Q: A tryptophan lies on a strand of CyaY, an iron-sulfur cluster assembly protein from Myxococcota, where a nanobody is modelled to sit. How does that nanobody meet its target?

Target: MERGRFAKLSSKALEHIDDWLGDLEHEDLDVDLAGDVLTLSFSDGGRFIINAHSAAGQIWMAANKDAWHFDYDEATDRWVASKNGDELMATVARTVGARLGQTITP

Starting nanobody: QVQLVESGGGLVQVGGSLRLSCVVSGSTFDLPIMGWYRQAPGKRREMVADIPLDGKAYYAGSVKGRFTISRDNAKKTSYLQMNNVKPEDTGVYYCRLIDGELYWGQGTQVTVSS

A model of the two together, with the target as the first chain:
């Protein structure tokens, strides 16, 4: 994928997650997007990082001592981790929901 | 306050080896993504290697097979083992950390000479 197209698609994905989780206004979650790095800070001191890795052409996520490397799937307009097929939005919803003790949906 | 201190830079002959270290100090969490970047004179800073928590490193094509990034989480340290160095590896090498924010070290000079 071209660097410019990756930048557009990944920026859109990170901005969407920022808006979505920010709109929860959850007292135990702070969401901060700076450049290509999205940081989720939890009141228990934990942090999740989601960043656009332009050299790899992937979105990388680090959460709960685990990591994902998502590739863009043109056919479905989704970001999918090759290791296990996890989709980005569902993975964020599941991991954040588990950390907050509630179900959240994309 | 988070600080990144690089060491191990210097002169190295073509085909030689050099090991760079970056120690992270200050208030950090899991050090989710550590990396090494470099800048040659007159060029943009470029990624050399990144290593997230799971240890699955990604390398620039120009260094793959020659350089190895590793991390020691107990010491809050990343390493860049540079083997079979080439003249084009000359530049300032910067440690990078993504941990809530994006942090850079001040850089360490690597000069490859014949």
């Amino acid at each position: 994928m071209e660097r410019g197209r990756f930048a557009k698609l990944s920026s859109k994905a990170l901005e969407h997650i920022d808006d979505w989780l920010g709109d929860l206004e959850h007292e135990d979650l702070d969401v901060d997007l700076a450049g290509d790095v999205l940081t989720l800070s939890f009141s228990d001191g934990g942090r999740f990082i989601i960043n656009a890795h332009s050299a790899a052409g992937q979105i990388w996520m680090a959460a709960n001592k685990d990591a994902w490397h998502f590739d863009y799937d043109e056919a479905t307009d989704r970001w999918v981790a090759s290791k296990n097929g996890d989709e980005l939005m569902a993975t964020v919803a599941r991991t954040v929901g588990a950390r907050l003790g509630q179900t959240i949906t994309p | 306050q988070v600080q990144l201190v690089e060491s191990g830079g210097g002169l190295v002959q073509v085909g030689g080896s050099l090991r760079l270290s970056c120690v992270v100090s200050g208030s950090t969490f899991d050090l989710p993504i550590m990396g090494w970047y470099r800048q040659a004179p007159g060029k943009r800073r470029e990624m050399v290697a990144d290593i997230p928590l799971d240890g699955k490193a990604y390398y620039a094509g120009s260094v793959k097979g020659r350089f190895t990034i590793s991390r020691d989480n107990a010491k809050k340290t990343s390493y860049l083992q540079m083997n079979n160095v080439k003249p084009e590896d000359t530049g300032v090498y910067y440690c990078r950390l993504i941990d809530g924010e994006l942090y850079w070290g001040q850089g360490t000079q690597v000069t490859v000479s014949s």

A: Every structure and effect here is computed, and none is measured. Numbering each chain sequentially, the target's Trp60 touches nanobody Ile33 in CDR1 and Asp50, Pro52 and Tyr58 in CDR2. CDR3 reaches target Val37, Thr39 and Arg47.

Q: Does the nanobody mutation P52S improve binding?

A: Yes, greatly, in the prediction. Serine keeps proline's packing on target Trp60 and adds a hydrogen bond to target His69, which proline's ring cannot offer. Nanobody Asp54 gives up its own bond to that histidine, while Asp30 gains a salt bridge to target Lys65. This mutant becomes the baseline.

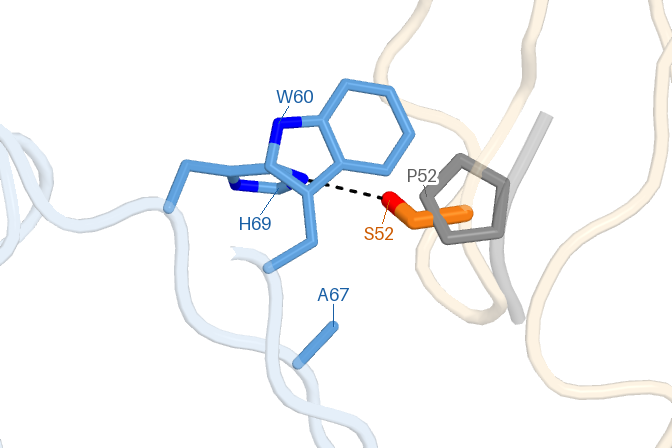
P52S with target Trp60, Ala67 and His69; close-ups show old side chains gray, new ones orange and target residues blue. Throughout, dashed lines are the polar contacts of just the one model drawn; some don't hold up in repeat predictions, and the text doesn't count them.

Q: Does T28I+I33N+Y58N impair binding?

A: Yes, predicted binding is severely impaired, and no reliable pose emerges. Thr28 has no steady contact, but Ile33 and Tyr58 both cover target Trp60. Small polar replacements probably strip that cover, though the mutations cannot be judged separately.

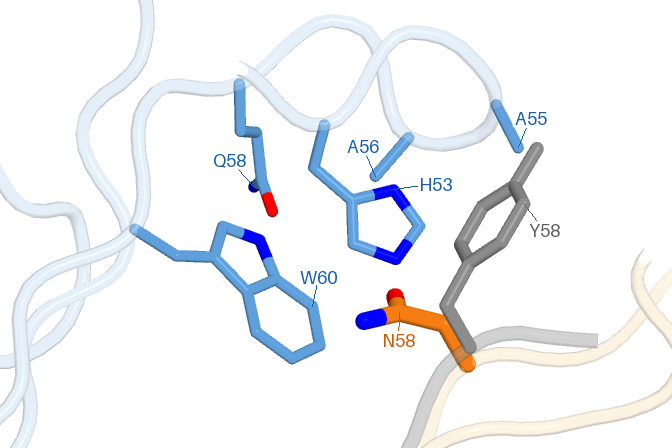
Y58N with target His53, Ala55, Ala56, Gln58 and Trp60.

Q: Suppose P32F goes in. What happens to binding?

A: Predicted binding stays about level. Proline touches only target Ile49, whereas phenylalanine also reaches Trp60, Met61 and Ala62. Nanobody Asp54 regains its hydrogen bond, but Asp99 loses its salt bridge to target Arg47, perhaps offsetting the gains. The baseline stands.

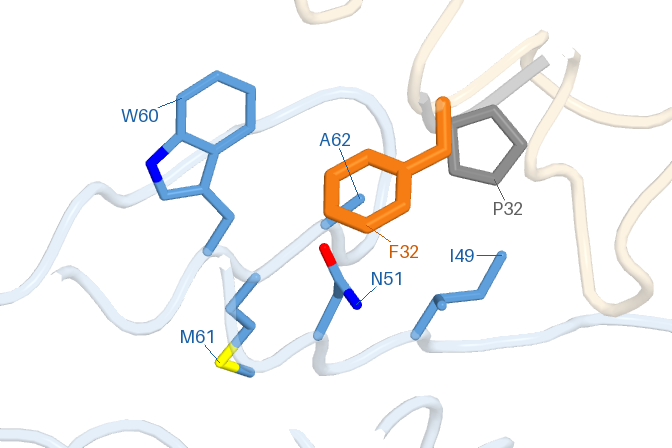
P32F with target Ile49, Asn51, Trp60, Met61 and Ala62.

Q: Does L53I improve binding?

A: Yes, the prediction improves, and the mutation is kept. Leucine rests on target Lys65, and isoleucine contacts Asp66 as well. Its branch near the backbone may fit this loop better, even though nanobody Asp54 now lies close to the like-charged Asp66.

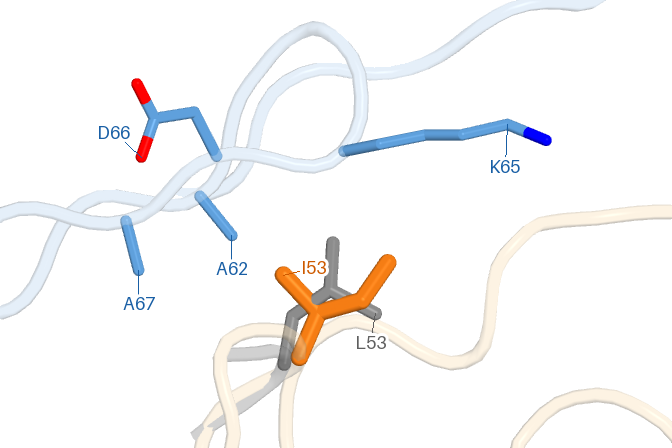
L53I with target Ala62, Lys65, Asp66 and Ala67.

Q: Does F29K+I33K+D99E impair binding?

A: Yes, the predicted loss is large, with no dependable pose. Lysines replace hydrophobic residues that lie against target Arg47 and Trp60, and the acid paired with Arg47 lengthens. Charge repulsion or burial could be responsible.

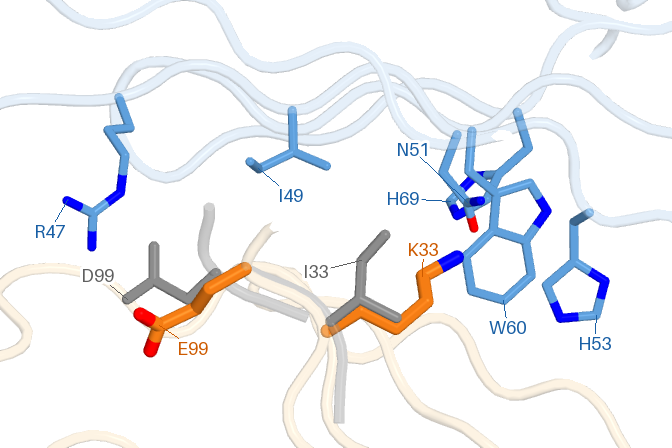
I33K and D99E laid onto the earlier pose, with target Arg47, Ile49, Asn51, His53, Trp60 and His69.

Q: What happens to binding with T28I+S52P+I53L?

A: Predicted binding falls sharply, and the pose becomes uncertain. This undoes both accepted mutations, removing the residues that reach target His69 and Asp66. T28I comes along too, so its own effect is unknown.

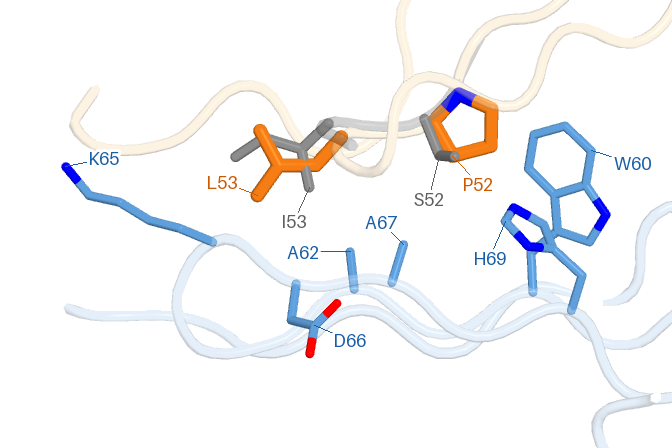
S52P and I53L laid onto the earlier pose, with target Trp60, Ala62, Lys65, Asp66, Ala67 and His69.

Q: Does P32F improve binding now that Ile53 is present?

A: No, it makes predicted binding much worse. The ring touches target Arg47, Ile49 and Ala62, and misses Trp60 this time. Nanobody Asp99 again loses its salt bridge, and Ile53 leaves target Asp66. The same mutation evidently depends on its surroundings.

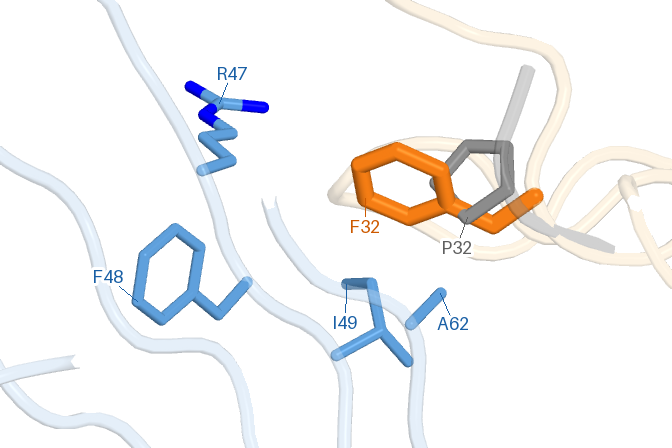
P32F with target Arg47, Phe48, Ile49 and Ala62.

Q: Does D54P impair binding?

A: Yes, heavily, by prediction, leaving no trustworthy pose. Aspartate packs on target Ala67. Proline would end the repulsion with target Asp66, but its rigid backbone may distort CDR2.

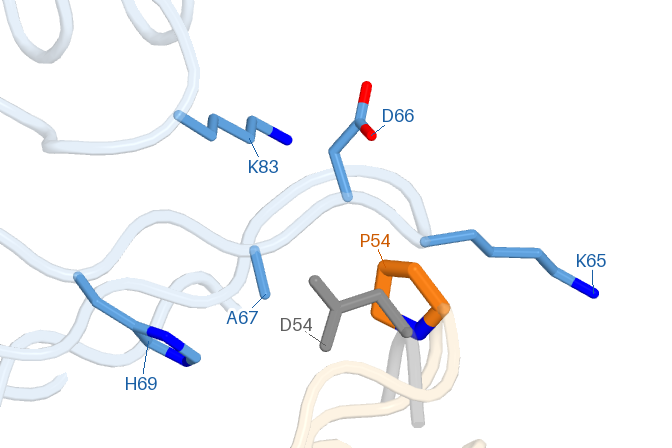
D54P with target Lys65, Asp66, Ala67, His69 and Lys83.

Q: And if I33Y is introduced?

A: Binding is expected to drop steeply, and the nanobody finds no convincing placement. Isoleucine fits against target Asn51 and Trp60, where tyrosine is probably too bulky.

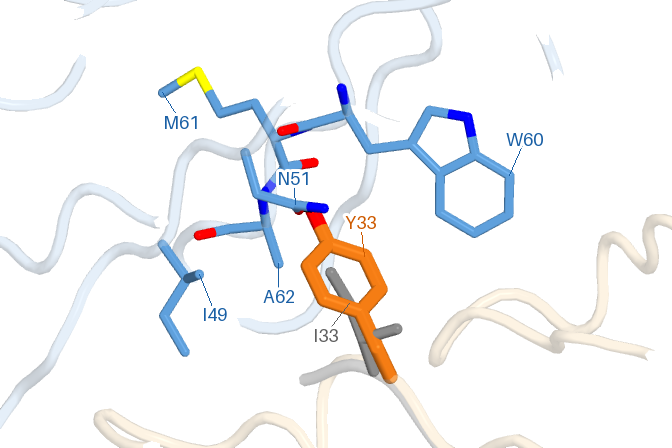
I33Y with target Ile49, Asn51, Trp60, Met61 and Ala62.

Q: Does P32V improve binding?

A: No, computed binding is far worse. Valine keeps target Ile49 and adds Ala62, but nanobody Phe29 loses target Gly45 and Ile53 loses target Asp66. These small shifts do not clearly explain so large a decline.

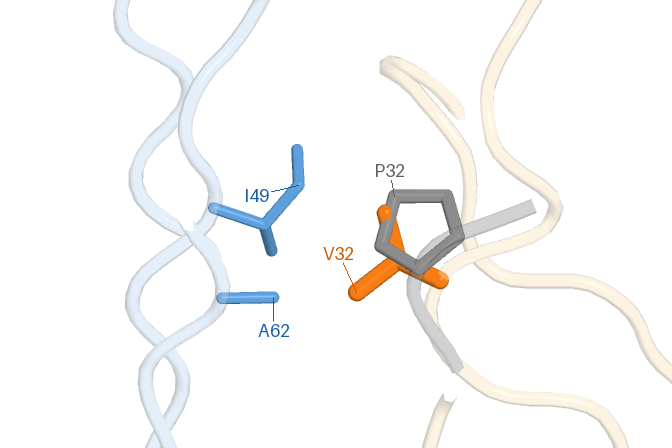
P32V with target Ile49 and Ala62.

Q: Does K56R+D99E+G100D impair binding?

A: Yes, predicted binding suffers badly, with no reliable pose. Lys56 lies on target His69, Asp99 pairs with target Arg47, and Gly100 only grazes the target. All three grow larger and may crowd the interface, but none can be singled out.

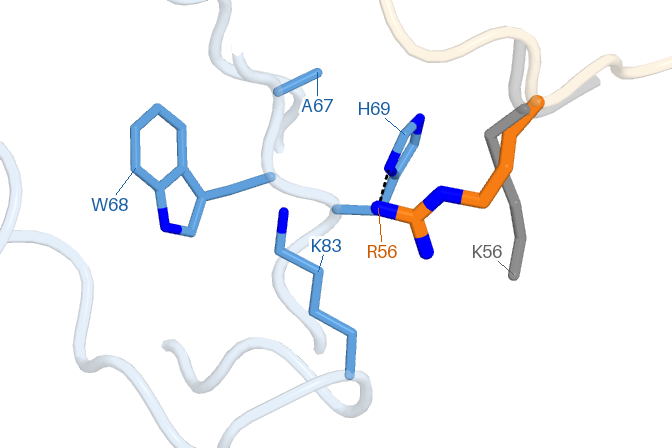
K56R with target Ala67, Trp68, His69 and Lys83.

Q: What does F29A+P32N+I53T do to binding?

A: It decreases greatly in the model, and the pose is unresolved. Nonpolar contacts with target Arg47, Ile49 and Lys65 all pass to smaller or more polar side chains, which plausibly leaves too little packing.

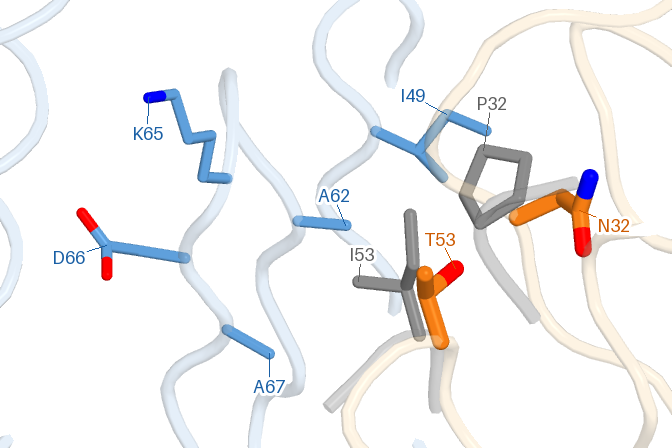
I53T and P32N with target Ile49, Ala62, Lys65, Asp66 and Ala67.

Q: Does P32F+K56S+G100P improve binding?

A: Yes, predicted binding improves, and all three join the baseline. Phe32 spreads over target Arg47, Ile49 and Ala62. Ser56 hydrogen-bonds to target His69, where lysine only packed, and Pro100 rests on target Thr39 and Arg47, which glycine merely brushed. Some packing by nanobody Phe29, Ser52 and Tyr58 is lost. Since P32F alone does badly on the same baseline, it seems to need one or both partners.

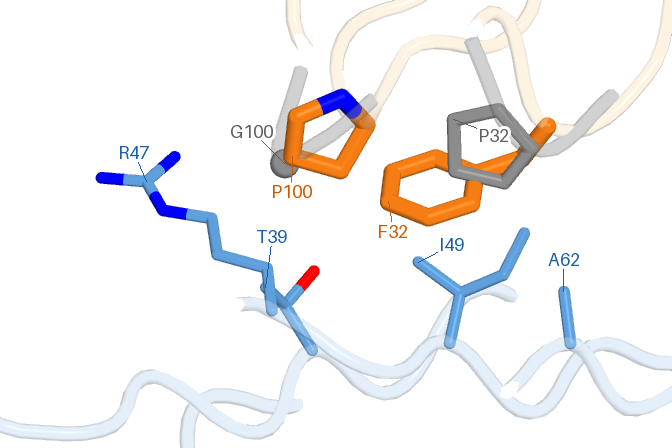
P32F and G100P with target Thr39, Arg47, Ile49 and Ala62.

Q: Does D54R impair binding?

A: Yes, the predicted damage is large. Arginine gains a salt bridge to target Asp66 and a hydrogen bond to the backbone of Lys65. However, it gives up the salt bridge that aspartate makes to target Lys83 in this baseline, and nanobody Ser52 loses its bond to target His69. Those losses apparently outweigh the gains.

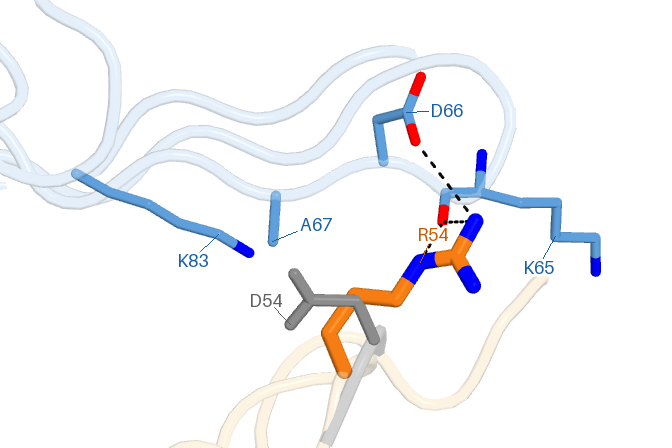
D54R with target Lys65, Asp66, Ala67 and Lys83.

Q: Suppose D54G goes in. What happens?

A: Predicted binding decreases, though less than with arginine. Glycine hardly reaches target Ala67 and cannot pair with Lys83. Nanobody Ile33, Ser52 and Ile98 gain some packing, but aspartate seems worth more, despite its acidic neighbor.

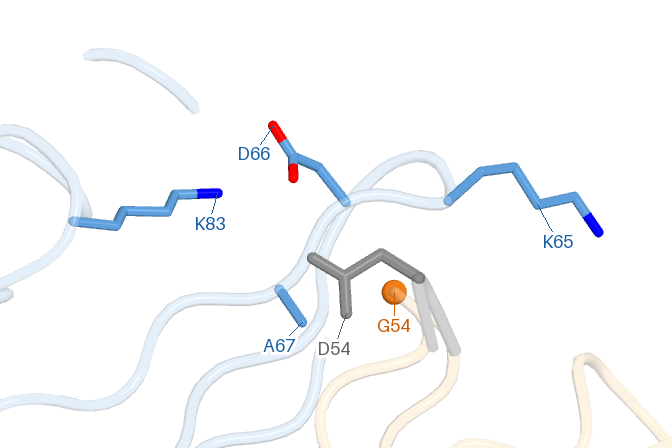
D54G with target Lys65, Asp66, Ala67 and Lys83.

Q: Does D30Y improve binding?

A: No, the prediction is worse. Tyrosine packs on target Arg47 but abandons aspartate's salt bridge to target Lys65, suggesting that the charge pair is more useful here.

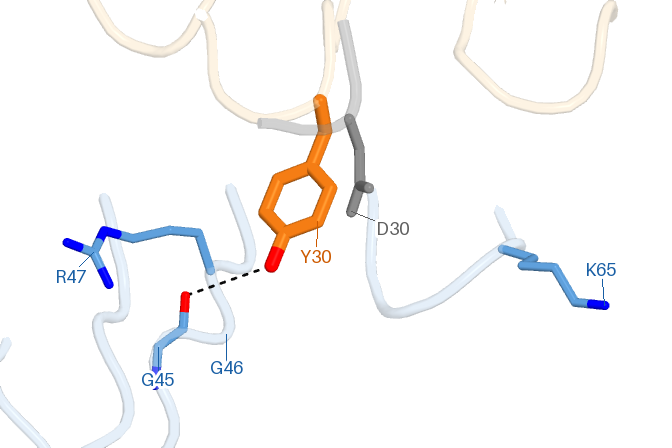
D30Y with target Gly45, Gly46, Arg47 and Lys65.

Q: Does P100S impair binding?

A: Yes, predicted binding is greatly impaired. Serine only skims target Thr39 and Arg47, where proline sits snugly. The ring probably supplies both packing and loop stiffness.

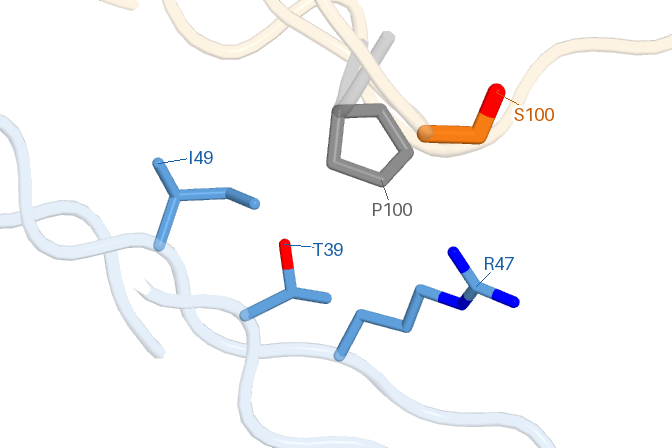
P100S with target Thr39, Arg47 and Ile49.

Q: What happens to binding with F32E?

A: It is predicted to fall a long way, with no credible pose. Glutamate might seem a partner for target Arg47, but it puts charge where phenylalanine covers the nonpolar Ile49 and Ala62, a likely mismatch.

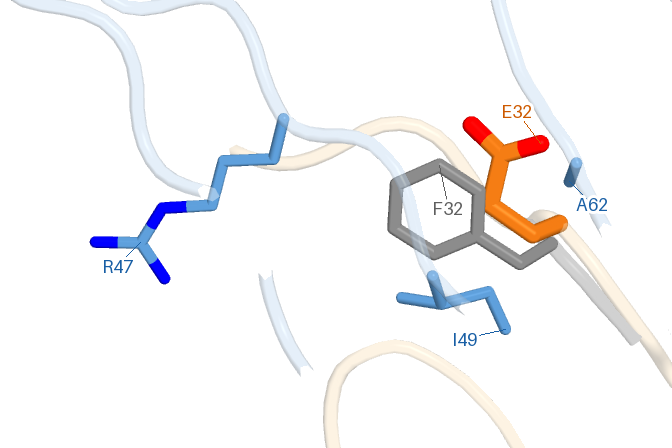
F32E laid onto the earlier pose, with target Arg47, Ile49 and Ala62.

Q: Does Y58H improve binding?

A: No, modelled binding is much worse, and the pose shifts. Histidine still touches target Ala55 and Ala56 in a helix, but loses tyrosine's packing on Trp60 and its hydrogen bond to the Ala55 backbone. The smaller ring seems unable to span both.

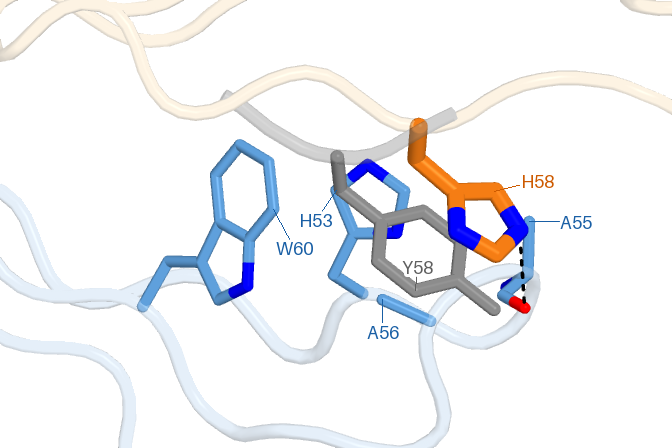
Y58H with target His53, Ala55, Ala56 and Trp60.

Q: Which design comes out best?

A: The one carrying P32F+P52S+L53I+K56S+G100P. It is predicted to bind far better than the start, with a confidently modelled interface.

Final nanobody: QVQLVESGGGLVQVGGSLRLSCVVSGSTFDLFIMGWYRQAPGKRREMVADISIDGSAYYAGSVKGRFTISRDNAKKTSYLQMNNVKPEDTGVYYCRLIDPELYWGQGTQVTVSS

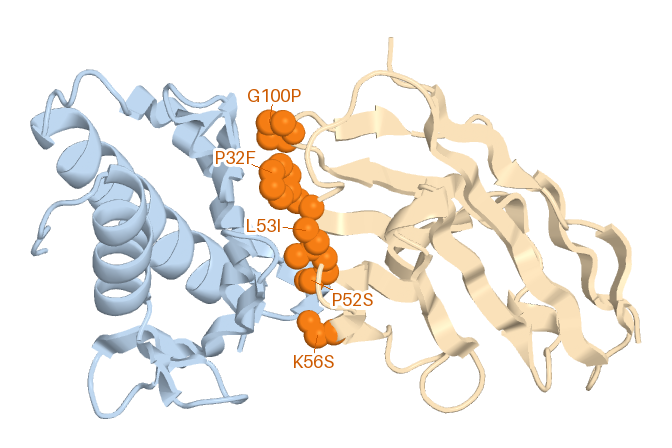
The whole final complex, target pale blue and nanobody pale orange, with side chains that differ from the start as orange spheres.

Q: What does this target want from a binder?

A: The predictions favor a close fit around target Trp60, using nanobody Ile33, Tyr58 and Asp50, which also hydrogen-bonds to target His53. The strand surface at target Thr39, Arg47 and Ile49 suits nonpolar rings: nanobody Phe29, Pro100 and Phe32, the last favored only alongside Ser56 and Pro100. Target His69 takes small hydrogen-bonding partners, serines at nanobody positions 52 and 56. The target's loop lysines, Lys65 and Lys83, suit nanobody Asp30 and Asp54 respectively, with Ile53 packed against Lys65.

The predictions argue against tyrosine at nanobody position 33, a smaller ring at 58, negative charge at 32, serine at 100, and giving up either of those lysine-paired aspartates. Extra contacts alone are not enough when they come at the cost of existing ones.